# Reading an antibody interface with the protease Prp, mutation by mutation

The target is Prp, a ribosomal processing cysteine protease from Tissierellia, and the sequence used here may be just one domain of it. The binder is an antibody Fv, made of a heavy and a light variable domain.

Target sequence: MTDIYIFKKKDLYYGFEMDGHADFSKENDILCASLSILSMNTPNSIEKICSIDSKDLNLEVRDGYLKMMIDIEKFDETKIRDIQTIIKTFEVGIISLKEVYNKYIEIYYKEV

Starting antibody: VH: EVQLVQSGGDLVQPGGSLRLSCAVSGFTISSYIMTWVRQAPGRGLEWVSLIKRSGGTNYADSVKGRFTISRDNSKNTLYLQMNSLRVEDTAVYYCARSSTPNPFDRSFAYWGQGTLVTVSS VL: DIQMTQSPSALSASVGDRVTITCQASQDIFFELNWYQQKPGKAPKLLIYDADKLQTGVPSRFSGGGSGTDFTFTISSLQPEDIATYYCHQYFSRVLTFGQGTKVELK

Predicted complex (target, then binder):
Amino acid sequence: MTDIYIFKKKDLYYGFEMDGHADFSKENDILCASLSILSMNTPNSIEKICSIDSKDLNLEVRDGYLKMMIDIEKFDETKIRDIQTIIKTFEVGIISLKEVYNKYIEIYYKEV
Amino acid sequence: EVQLVQSGGDLVQPGGSLRLSCAVSGFTISSYIMTWVRQAPGRGLEWVSLIKRSGGTNYADSVKGRFTISRDNSKNTLYLQMNSLRVEDTAVYYCARSSTPNPFDRSFAYWGQGTLVTVSS
Amino acid sequence: DIQMTQSPSALSASVGDRVTITCQASQDIFFELNWYQQKPGKAPKLLIYDADKLQTGVPSRFSGGGSGTDFTFTISSLQPEDIATYYCHQYFSRVLTFGQGTKVELK
Repeated sequence: MTDIYIFKKKDLYYGFEMDGHADFSKENDILCASLSILSMNTPNSIEKICSIDSKDLNLEVRDGYLKMMIDIEKFDETKIRDIQTIIKTFEVGIISLKEVYNKYIEIYYKEV
Repeated sequence: EVQLVQSGGDLVQPGGSLRLSCAVSGFTISSYIMTWVRQAPGRGLEWVSLIKRSGGTNYADSVKGRFTISRDNSKNTLYLQMNSLRVEDTAVYYCARSSTPNPFDRSFAYWGQGTLVTVSS
Repeated sequence: DIQMTQSPSALSASVGDRVTITCQASQDIFFELNWYQQKPGKAPKLLIYDADKLQTGVPSRFSGGGSGTDFTFTISSLQPEDIATYYCHQYFSRVLTFGQGTKVELK
């Protein structure tokens, strides 16, 4: 079971937390790879595309775990918009995976 | 009335195993986050592990690979299986429940009475 | 792991005094901090959650504040029953950690 928390306040996205891994079965191997790329590509894209300092991502990475949380109000409107788009792209990908792997993924929305 | 009743504390030798139980009543165990917190004699609180509503588990680095948190939903009981016990695992162990059913609530308003585990040669 | 450092480690105060305890996190934990009270031989009791929210049934003389790395816990007017050890507790990280505790004694 993989638990995914999307951090929001009003309509603004602040980040996400992904905790857990699928089993080593054939289905779970595909799910693991898909979750890994979707989750890691998000902070990487924010750092590379939005030119956000890695320290501002408040990133925690552990085996089977990833958390990113950004204090987005400290950035200008252009950066905020780009960060929103990238986090929403992650959300779209996770929702799509849940449609296929419903019993392995839970999605929660946490107000921050 | 919410109640958490603990059992299974004992004196064990280093390298031994022990299973703690936390029988709950007044709520459905799978609807809340459940946790274990320990306190060595004369020391502060130390988080040990938790089990989420989803059944996903988290562990402190000091116990990872040696301790297993689990629940039996049909018995409304939380467990902590402790293997490869060390002298530094000597503590009072508390079970606790999250304050609300909210799946990300990490505040713990309801606690068991505690049970002593002593690891000594 | 996120280190939580409480100050002071112990204090003595008189009934009616304002007591302030601080908790410092080794990194930004936003508002994800709770405060617990523990009396000898008893389980911890949740007083404050999410940095500044009062738990149901907890007297209003208890309050919390702060965000980021610096947090405060205040007893506006110390009562004899408030003699206990107080712990901050962060849940920002997957690995939850407590401060080392602050023992509050009656002067």

The site lies mostly on β-strands, with a few residues from loops. It mixes acidic side chains (Asp3, Asp19, Glu60), basic ones (Arg62, Lys67, Lys110) and aromatic or nonpolar surface (Tyr5, Tyr65, Met69, Tyr108).

Antibody residues carry the prefix H: or L: and are numbered sequentially along each chain, while target residues have no prefix. Each variant is built on and compared with the parent sequence, meaning the best design up to that point. All structures and outcomes here are computed predictions of the interface, and none is measured.

## 1. L:R94I

Problem: What happens when L:R94I replaces a charged CDR-L3 residue with a branched hydrocarbon?

Solution: The mutation is predicted to be neutral, and the parent sequence stays. L:Arg94 forms a salt bridge with Asp19, hydrogen-bonds to the Asp63 backbone and rests against Tyr65. Isoleucine gives up the polar links but lies against both Arg62 and Tyr65, so nonpolar contact may make up for them.

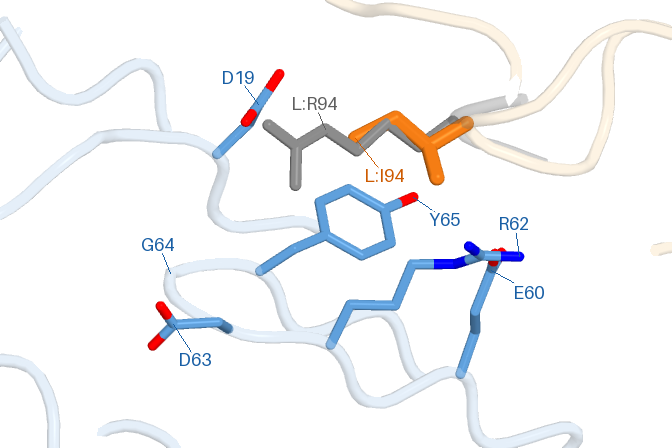
L:R94I near Asp19, Arg62, Asp63 and Tyr65, with the old side chain in gray, the new one in orange and target residues in blue. Throughout, dashed lines are the polar contacts of just the one model drawn; the text follows the consensus of the predictions, so the two can differ.

## 2. H:F104Y

Problem: What does H:F104Y do by adding a hydroxyl to a ring in CDR-H3?

Solution: The predicted effect is positive, and this variant becomes the parent sequence. Tyrosine lies against Tyr5 and Lys110 just as phenylalanine does, so the contacts do not explain the gain. A hydroxyl may simply suit a ring that borders charged residues.

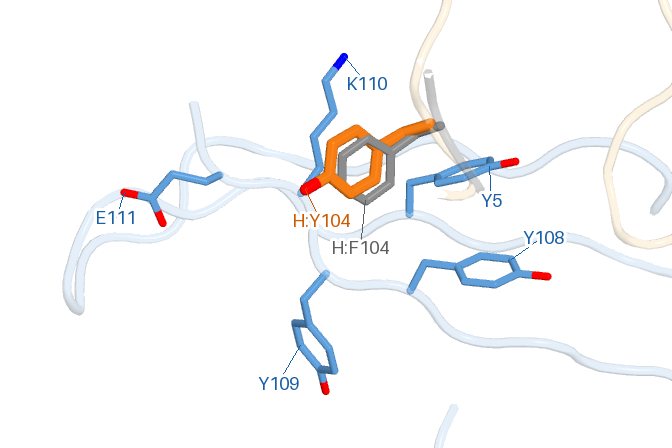
H:F104Y with Tyr5, Tyr108 and Lys110 of the target.

## 3. H:R106A

Problem: How does the design respond when H:R106A trims a long CDR-H3 side chain to a methyl group?

Solution: The variant underperforms in silico and is dropped. H:Arg106 only grazes Tyr5, and alanine makes no lasting contact. The hydrogen bond from H:Asn58 to Asp19 also disappears, which suggests that the arginine helps organize the binding surface indirectly.

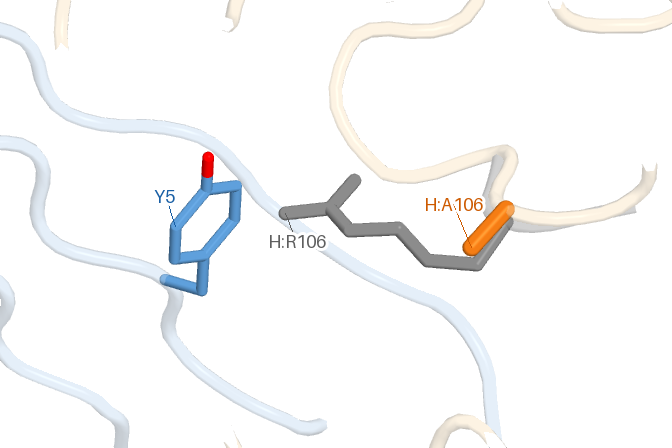
H:R106A beside Tyr5 of the target.

## 4. L:S93T

Problem: What follows from the extra methyl group that L:S93T puts into CDR-L3?

Solution: Predicted affinity is lower, so serine stays. L:Ser93 hydrogen-bonds to Glu60, whereas threonine presses against Glu60 and Tyr65 without that bond. The L:Arg94 backbone also loses its hydrogen bond to Glu60, and L:Val95 leaves Arg62. The added bulk probably nudges the loop out of position.

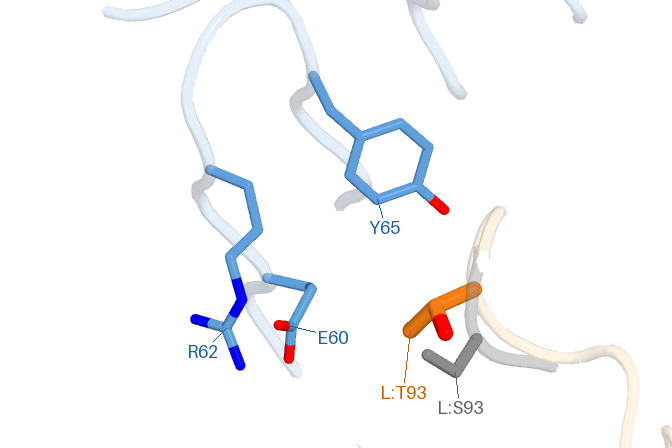
L:S93T among Glu60, Arg62 and Tyr65.

## 5. L:L96I

Problem: Does it matter if L:L96I moves the branch point of a CDR-L3 side chain?

Solution: The change is computed to be neutral and is not kept. Neither residue has a stable contact with the target. Elsewhere, H:Tyr104 gains contact with Phe7 and Glu17, including a hydrogen bond to the latter, so additional contacts need not mean a better prediction.

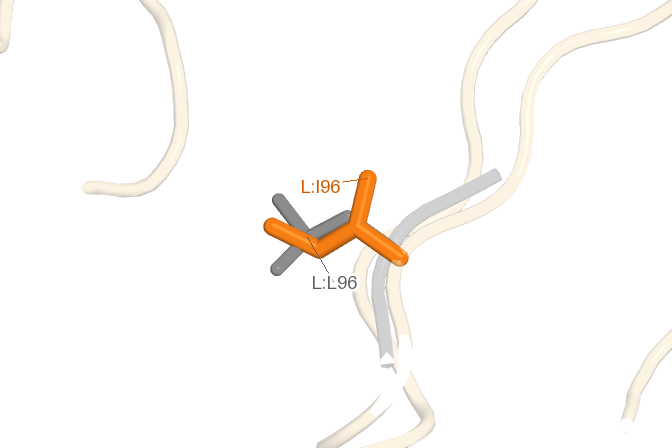
L:L96I, with no target residue close enough to be drawn.

## 6. H:P103L/L:F31Y

Problem: What comes of H:P103L/L:F31Y, which removes a CDR-H3 proline and adds a hydroxyl in CDR-L1?

Solution: The pair is predicted to be deleterious and is set aside. H:Leu103 keeps the proline's contact with Tyr108 and hydrogen-bonds to Tyr5 through its backbone. L:Phe31 sits against Val112, while tyrosine only brushes Met69 and residues 110 to 112. H:Tyr104 again reaches Phe7 and Glu17. A looser CDR-H3 or a poorly seated tyrosine could be responsible, but the two cannot be separated here.

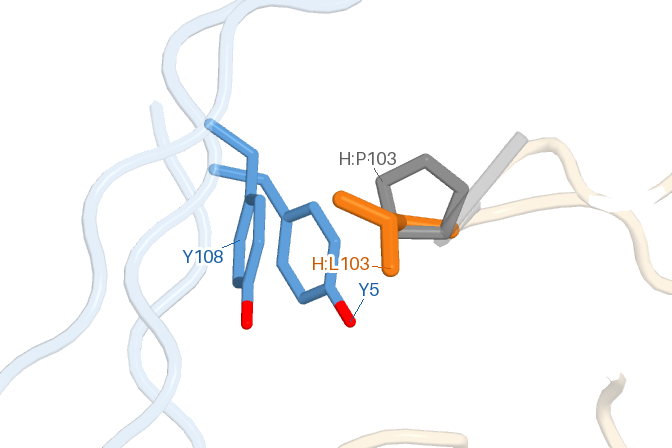
H:P103L next to Tyr5 and Tyr108.

## 7. H:N58Q/L:S93K

Problem: How does H:N58Q/L:S93K fare, with longer side chains in CDR-H2 and CDR-L3?

Solution: The predicted effect is strongly negative, and the parent sequence stands. There, H:Asn58 hydrogen-bonds to Asp19 and L:Ser93 to Glu60. The variant yields no reliable bound structure, so its contacts cannot be read. Lysine might seem a natural partner for Glu60, but either longer side chain may overshoot a short-range interaction.

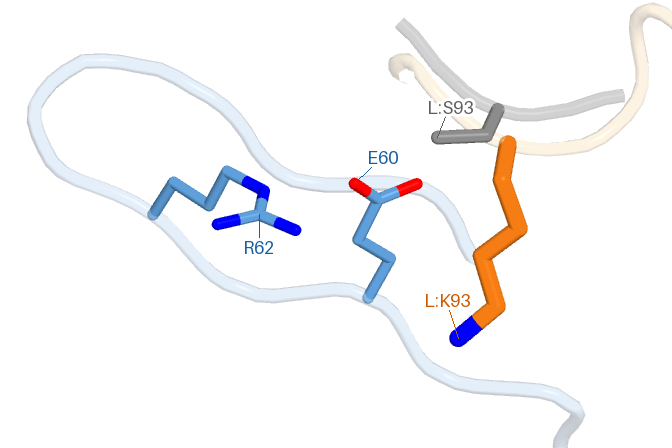
L:S93K with Glu60 and Arg62.

## 8. L:V95T

Problem: What if L:V95T keeps the shape of a CDR-L3 side chain but makes it polar?

Solution: The mutation is computed to be unfavorable and is discarded. L:Val95 nestles against Arg62, which threonine hardly reaches, and the L:Arg94 backbone loses its bond to Glu60. Arginine has a hydrocarbon stem as well as a charged tip, and a nonpolar neighbor seems to suit it here.

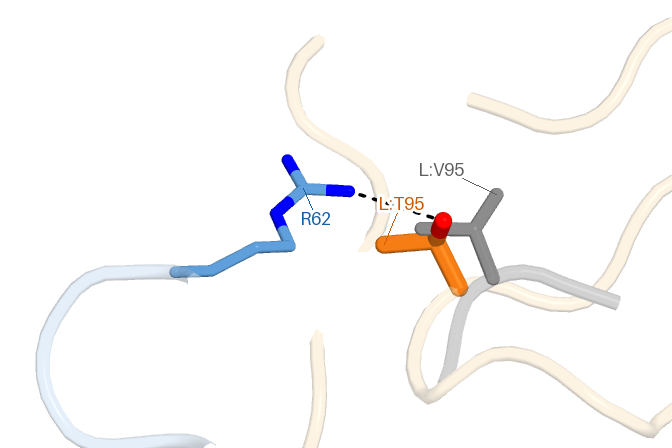
L:V95T beside Arg62.

## 9. L:F30V

Problem: What is the result of L:F30V, which exchanges a CDR-L1 ring for a smaller nonpolar group?

Solution: Predicted affinity is much lower, and phenylalanine remains. L:Phe30 spans Asn58, Met69, Ile70 and Asp71, while valine covers only Asn58 and Met69. H:Tyr104 and L:Glu32 gain contacts, but L:Phe31 leaves Val112, and CDR-L3 loses links to Glu60 and Arg62. The broad ring appears to help seat the whole light chain.

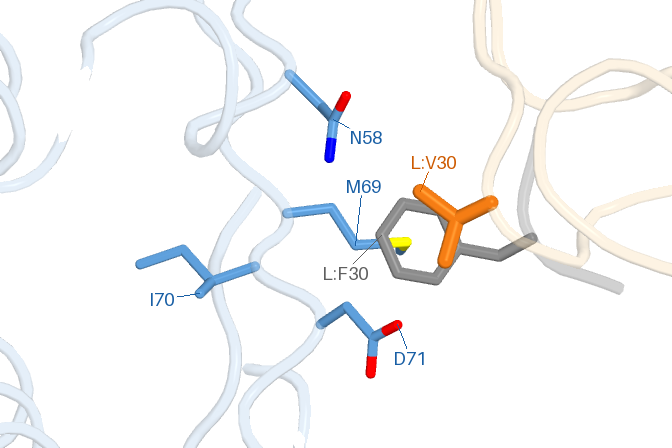
L:F30V against Asn58, Met69, Ile70 and Asp71.

## 10. L:F92D

Problem: What happens when L:F92D puts a carboxylate in place of a CDR-L3 ring?

Solution: The variant underperforms badly in silico and is not retained. L:Phe92 lies across Lys67 and Met69, and its backbone hydrogen-bonds to Lys67. With aspartate, the prediction finds no dependable way to dock the antibody. Any attraction to the lysine probably cannot replace the ring's nonpolar coverage.

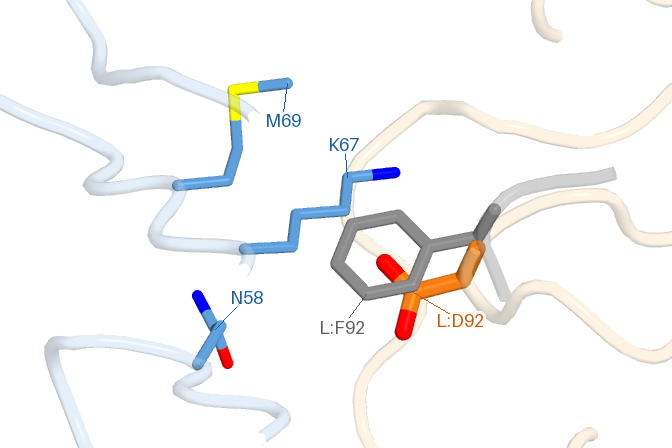
L:F92D near Asn58, Lys67 and Met69.

## 11. L:F31G

Problem: How does the design fare when L:F31G removes a CDR-L1 side chain altogether?

Solution: The mutation is predicted to be beneficial and joins H:F104Y in the parent sequence. The contact between L:Phe31 and Val112 goes, and glycine makes none of its own. Meanwhile H:Tyr104 gains contact with Phe7 and a hydrogen bond to Lys67. Removing the ring, or freeing the backbone, may let the rest of the interface settle more comfortably.

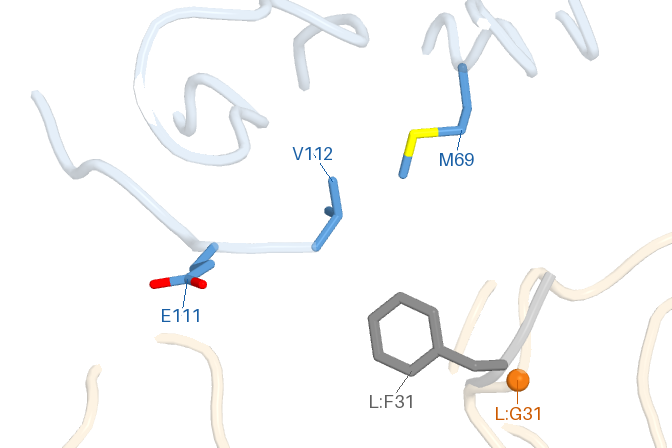
L:F31G near Met69, Glu111 and Val112.

## 12. H:K52G/L:E32T

Problem: What does H:K52G/L:E32T do by removing a positive charge from CDR-H2 and a negative one from CDR-L1?

Solution: The pair is computed to be highly unfavorable and goes no further. In the parent sequence, H:Lys52 forms salt bridges with Asp3 and Asp19, and L:Glu32 with Lys67 and Lys110. The variant has no trustworthy modelled complex. Charge pairing probably helps orient the antibody, though neither mutation can be blamed individually.

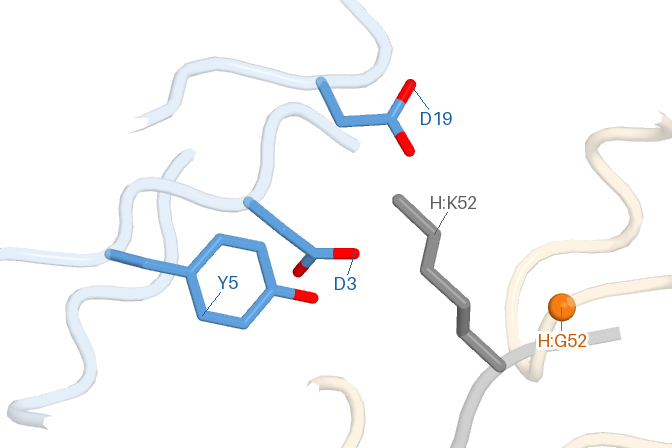
H:K52G with Asp3, Tyr5 and Asp19.

## 13. L:S93N

Problem: What changes when L:S93N swaps a CDR-L3 hydroxyl for an amide?

Solution: The predicted effect is markedly negative, so serine is kept. Asparagine preserves the hydrogen bond to Glu60 but also pushes against Glu60 and Tyr65. L:Arg94 shifts its backbone bond from Glu60 to Tyr65 and leaves Arg62, and H:Pro103 loses a backbone bond to Tyr5. Keeping the hydrogen bond is apparently not enough if a larger side chain displaces its neighbors.

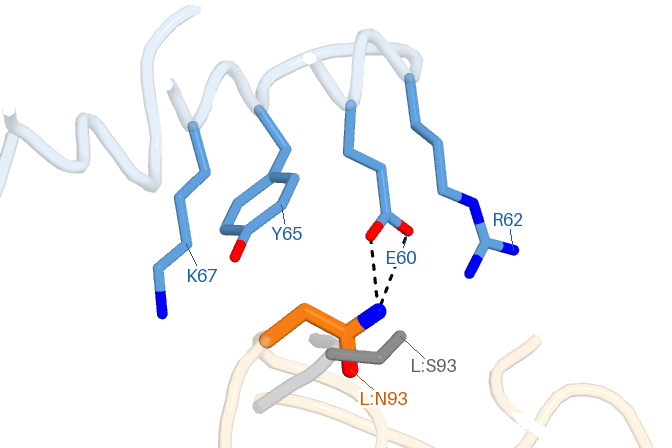
L:S93N among Glu60, Arg62, Tyr65 and Lys67.

## 14. L:F92S

Problem: How does L:F92S fare, with a small, uncharged polar residue replacing the CDR-L3 ring?

Solution: It is predicted to be strongly deleterious and is rejected. Serine keeps the backbone hydrogen bond to Lys67 and adds one from its side chain, but the ring's packing against Lys67 and Met69 is gone. L:Phe30 also loses Asp71, and the hydrogen bonds of L:Arg94 rearrange. Taken with L:F92D, this points to the lost nonpolar surface as the likely common cause.

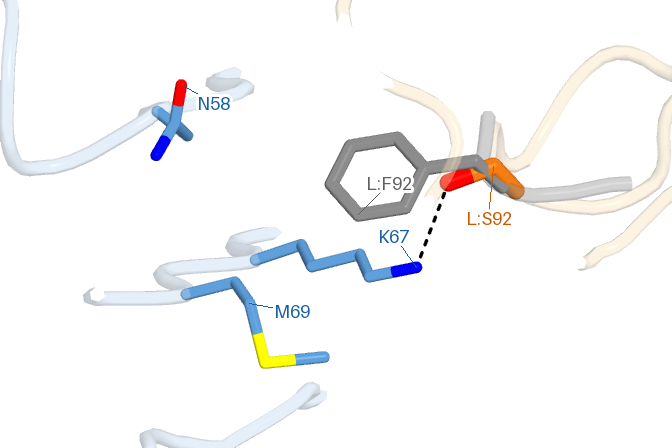
L:F92S near Asn58, Lys67 and Met69.

## 15. L:S93E

Problem: What is the effect of the negative charge that L:S93E brings to CDR-L3?

Solution: Predicted affinity is far lower, and the parent sequence is unchanged. Glutamate forms a salt bridge with Arg62, but it crowds Tyr65 and Glu60, placing like charges together where serine makes a hydrogen bond. L:Gln27 picks up a bond to Glu60, while L:Arg94 trades its links to Glu60 and Arg62 for bonds to Asp63 and Tyr65. Repulsion may contribute, but every replacement tried here is larger than serine, so size is the likelier shared problem.

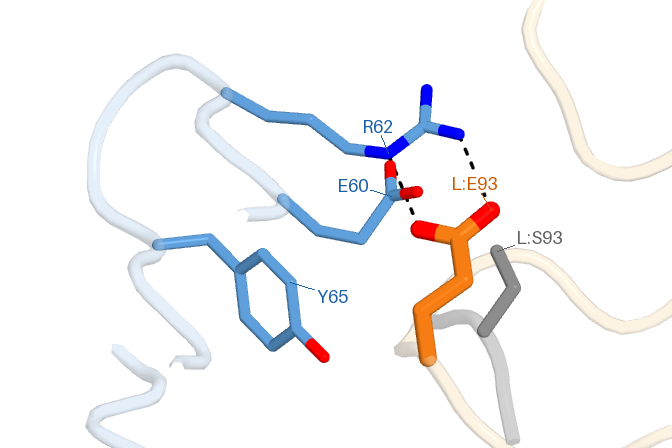
L:S93E among Glu60, Arg62 and Tyr65.

## 16. H:Y104Q/L:Y91L

Problem: What follows when H:Y104Q/L:Y91L replaces a tyrosine in each CDR3 loop?

Solution: The variant underperforms by a wide margin in silico and is dropped. H:Gln104 still meets Tyr5 and Lys110, but lacks the tyrosine's contact with Phe7 and its hydrogen bond to Lys67. H:Pro103 loses its backbone bond to Tyr5, and L:Arg94 leaves Arg62 while gaining a bond to Asp63. Neither residue at L:91 holds a contact with the target. The missing H:104 ring is a plausible cause, although L:Y91L could disturb the antibody internally.

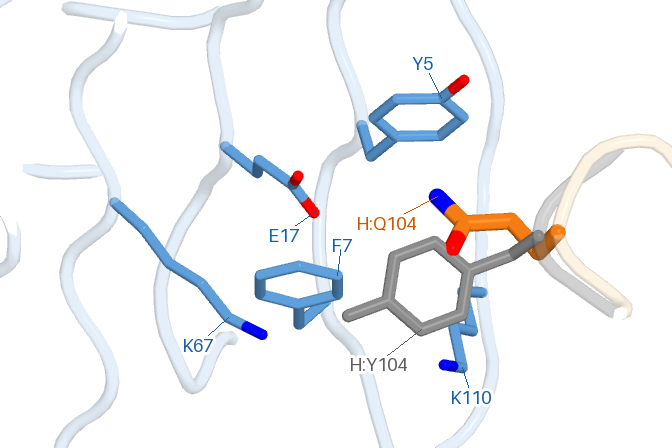
H:Y104Q with Tyr5, Phe7, Glu17, Lys67 and Lys110.

## 17. H:N102E/L:L96Q

Problem: What comes of H:N102E/L:L96Q, which adds a charge to CDR-H3 and an amide to CDR-L3?

Solution: The pair is computed to be favorable, and both mutations enter the parent sequence. Neither position makes a persistent contact with the target, before or after. Elsewhere, H:Asp61 regains the salt bridge with Arg62 seen in the starting design, and L:Arg94 hydrogen-bonds to the Asp63 backbone. The benefit is presumably indirect and cannot be assigned to either mutation alone.

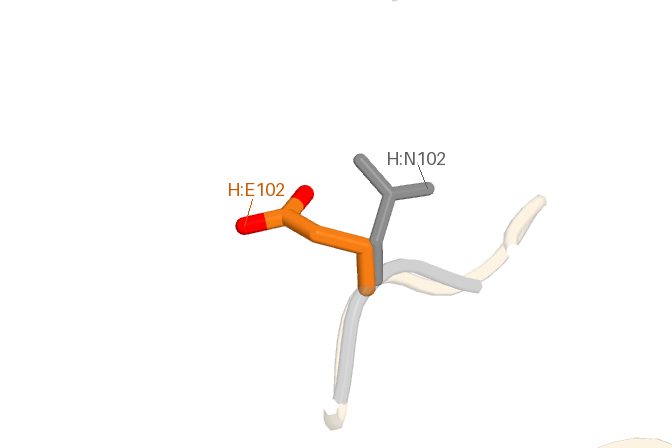
H:N102E, with no target residue near enough to be shown.

## The resulting design

The best design overall carries H:N102E/H:F104Y/L:F31G/L:L96Q. It far outperforms the starting antibody in silico, and its interface is predicted with confidence.

Final antibody: VH: EVQLVQSGGDLVQPGGSLRLSCAVSGFTISSYIMTWVRQAPGRGLEWVSLIKRSGGTNYADSVKGRFTISRDNSKNTLYLQMNSLRVEDTAVYYCARSSTPEPYDRSFAYWGQGTLVTVSS VL: DIQMTQSPSALSASVGDRVTITCQASQDIFGELNWYQQKPGKAPKLLIYDADKLQTGVPSRFSGGGSGTDFTFTISSLQPEDIATYYCHQYFSRVQTFGQGTKVELK

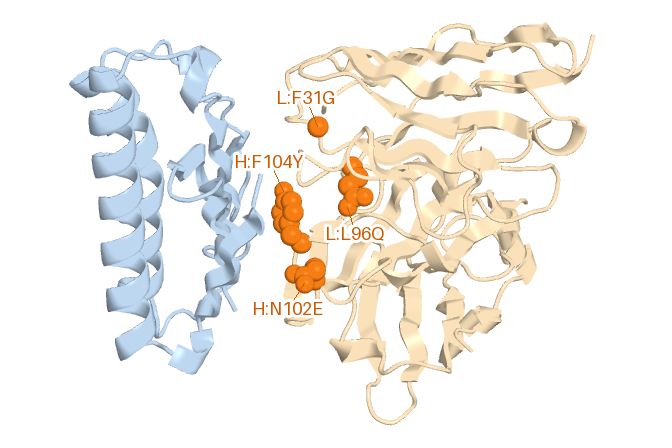
The final complex, with the target in pale blue, the binder in pale orange and the side chains that differ from the start as orange spheres.

## What this target wants from a binder

The predictions favor aromatic rings at L:30, over Asn58 and Met69 to Asp71, and at L:92, over Lys67 and Met69. At H:104 they favor tyrosine, which in the final model lies against Tyr5, Phe7 and Lys110 and hydrogen-bonds to Glu17 and Lys67. Beside it, H:Pro103 rests on Tyr108.

Around these rings, the favored design matches the target's charges. H:Lys52, H:Ser54 and H:Asn58 face Asp3 and Asp19, L:Glu32 pairs with Lys67, and the framework residues H:Asp61 and L:Asp1 pair with Arg62. These roles come from the modelled contacts, since none of these residues is mutated alone.

In CDR-L3, the predictions favor a small serine at L:93 facing Glu60 and a nonpolar valine at L:95 against Arg62, while L:94 accepts arginine or isoleucine. Among positions with little or no direct contact, they favor glycine at L:31, arginine at H:106, and H:Glu102 together with L:Gln96.

The changes to avoid, by these predictions, are shrinking the rings at L:30 or L:92, enlarging L:93, making L:95 polar, and removing the charges at H:52 and L:32 together. A new hydrogen bond or salt bridge is not expected to help if it costs the fit of the residues around it.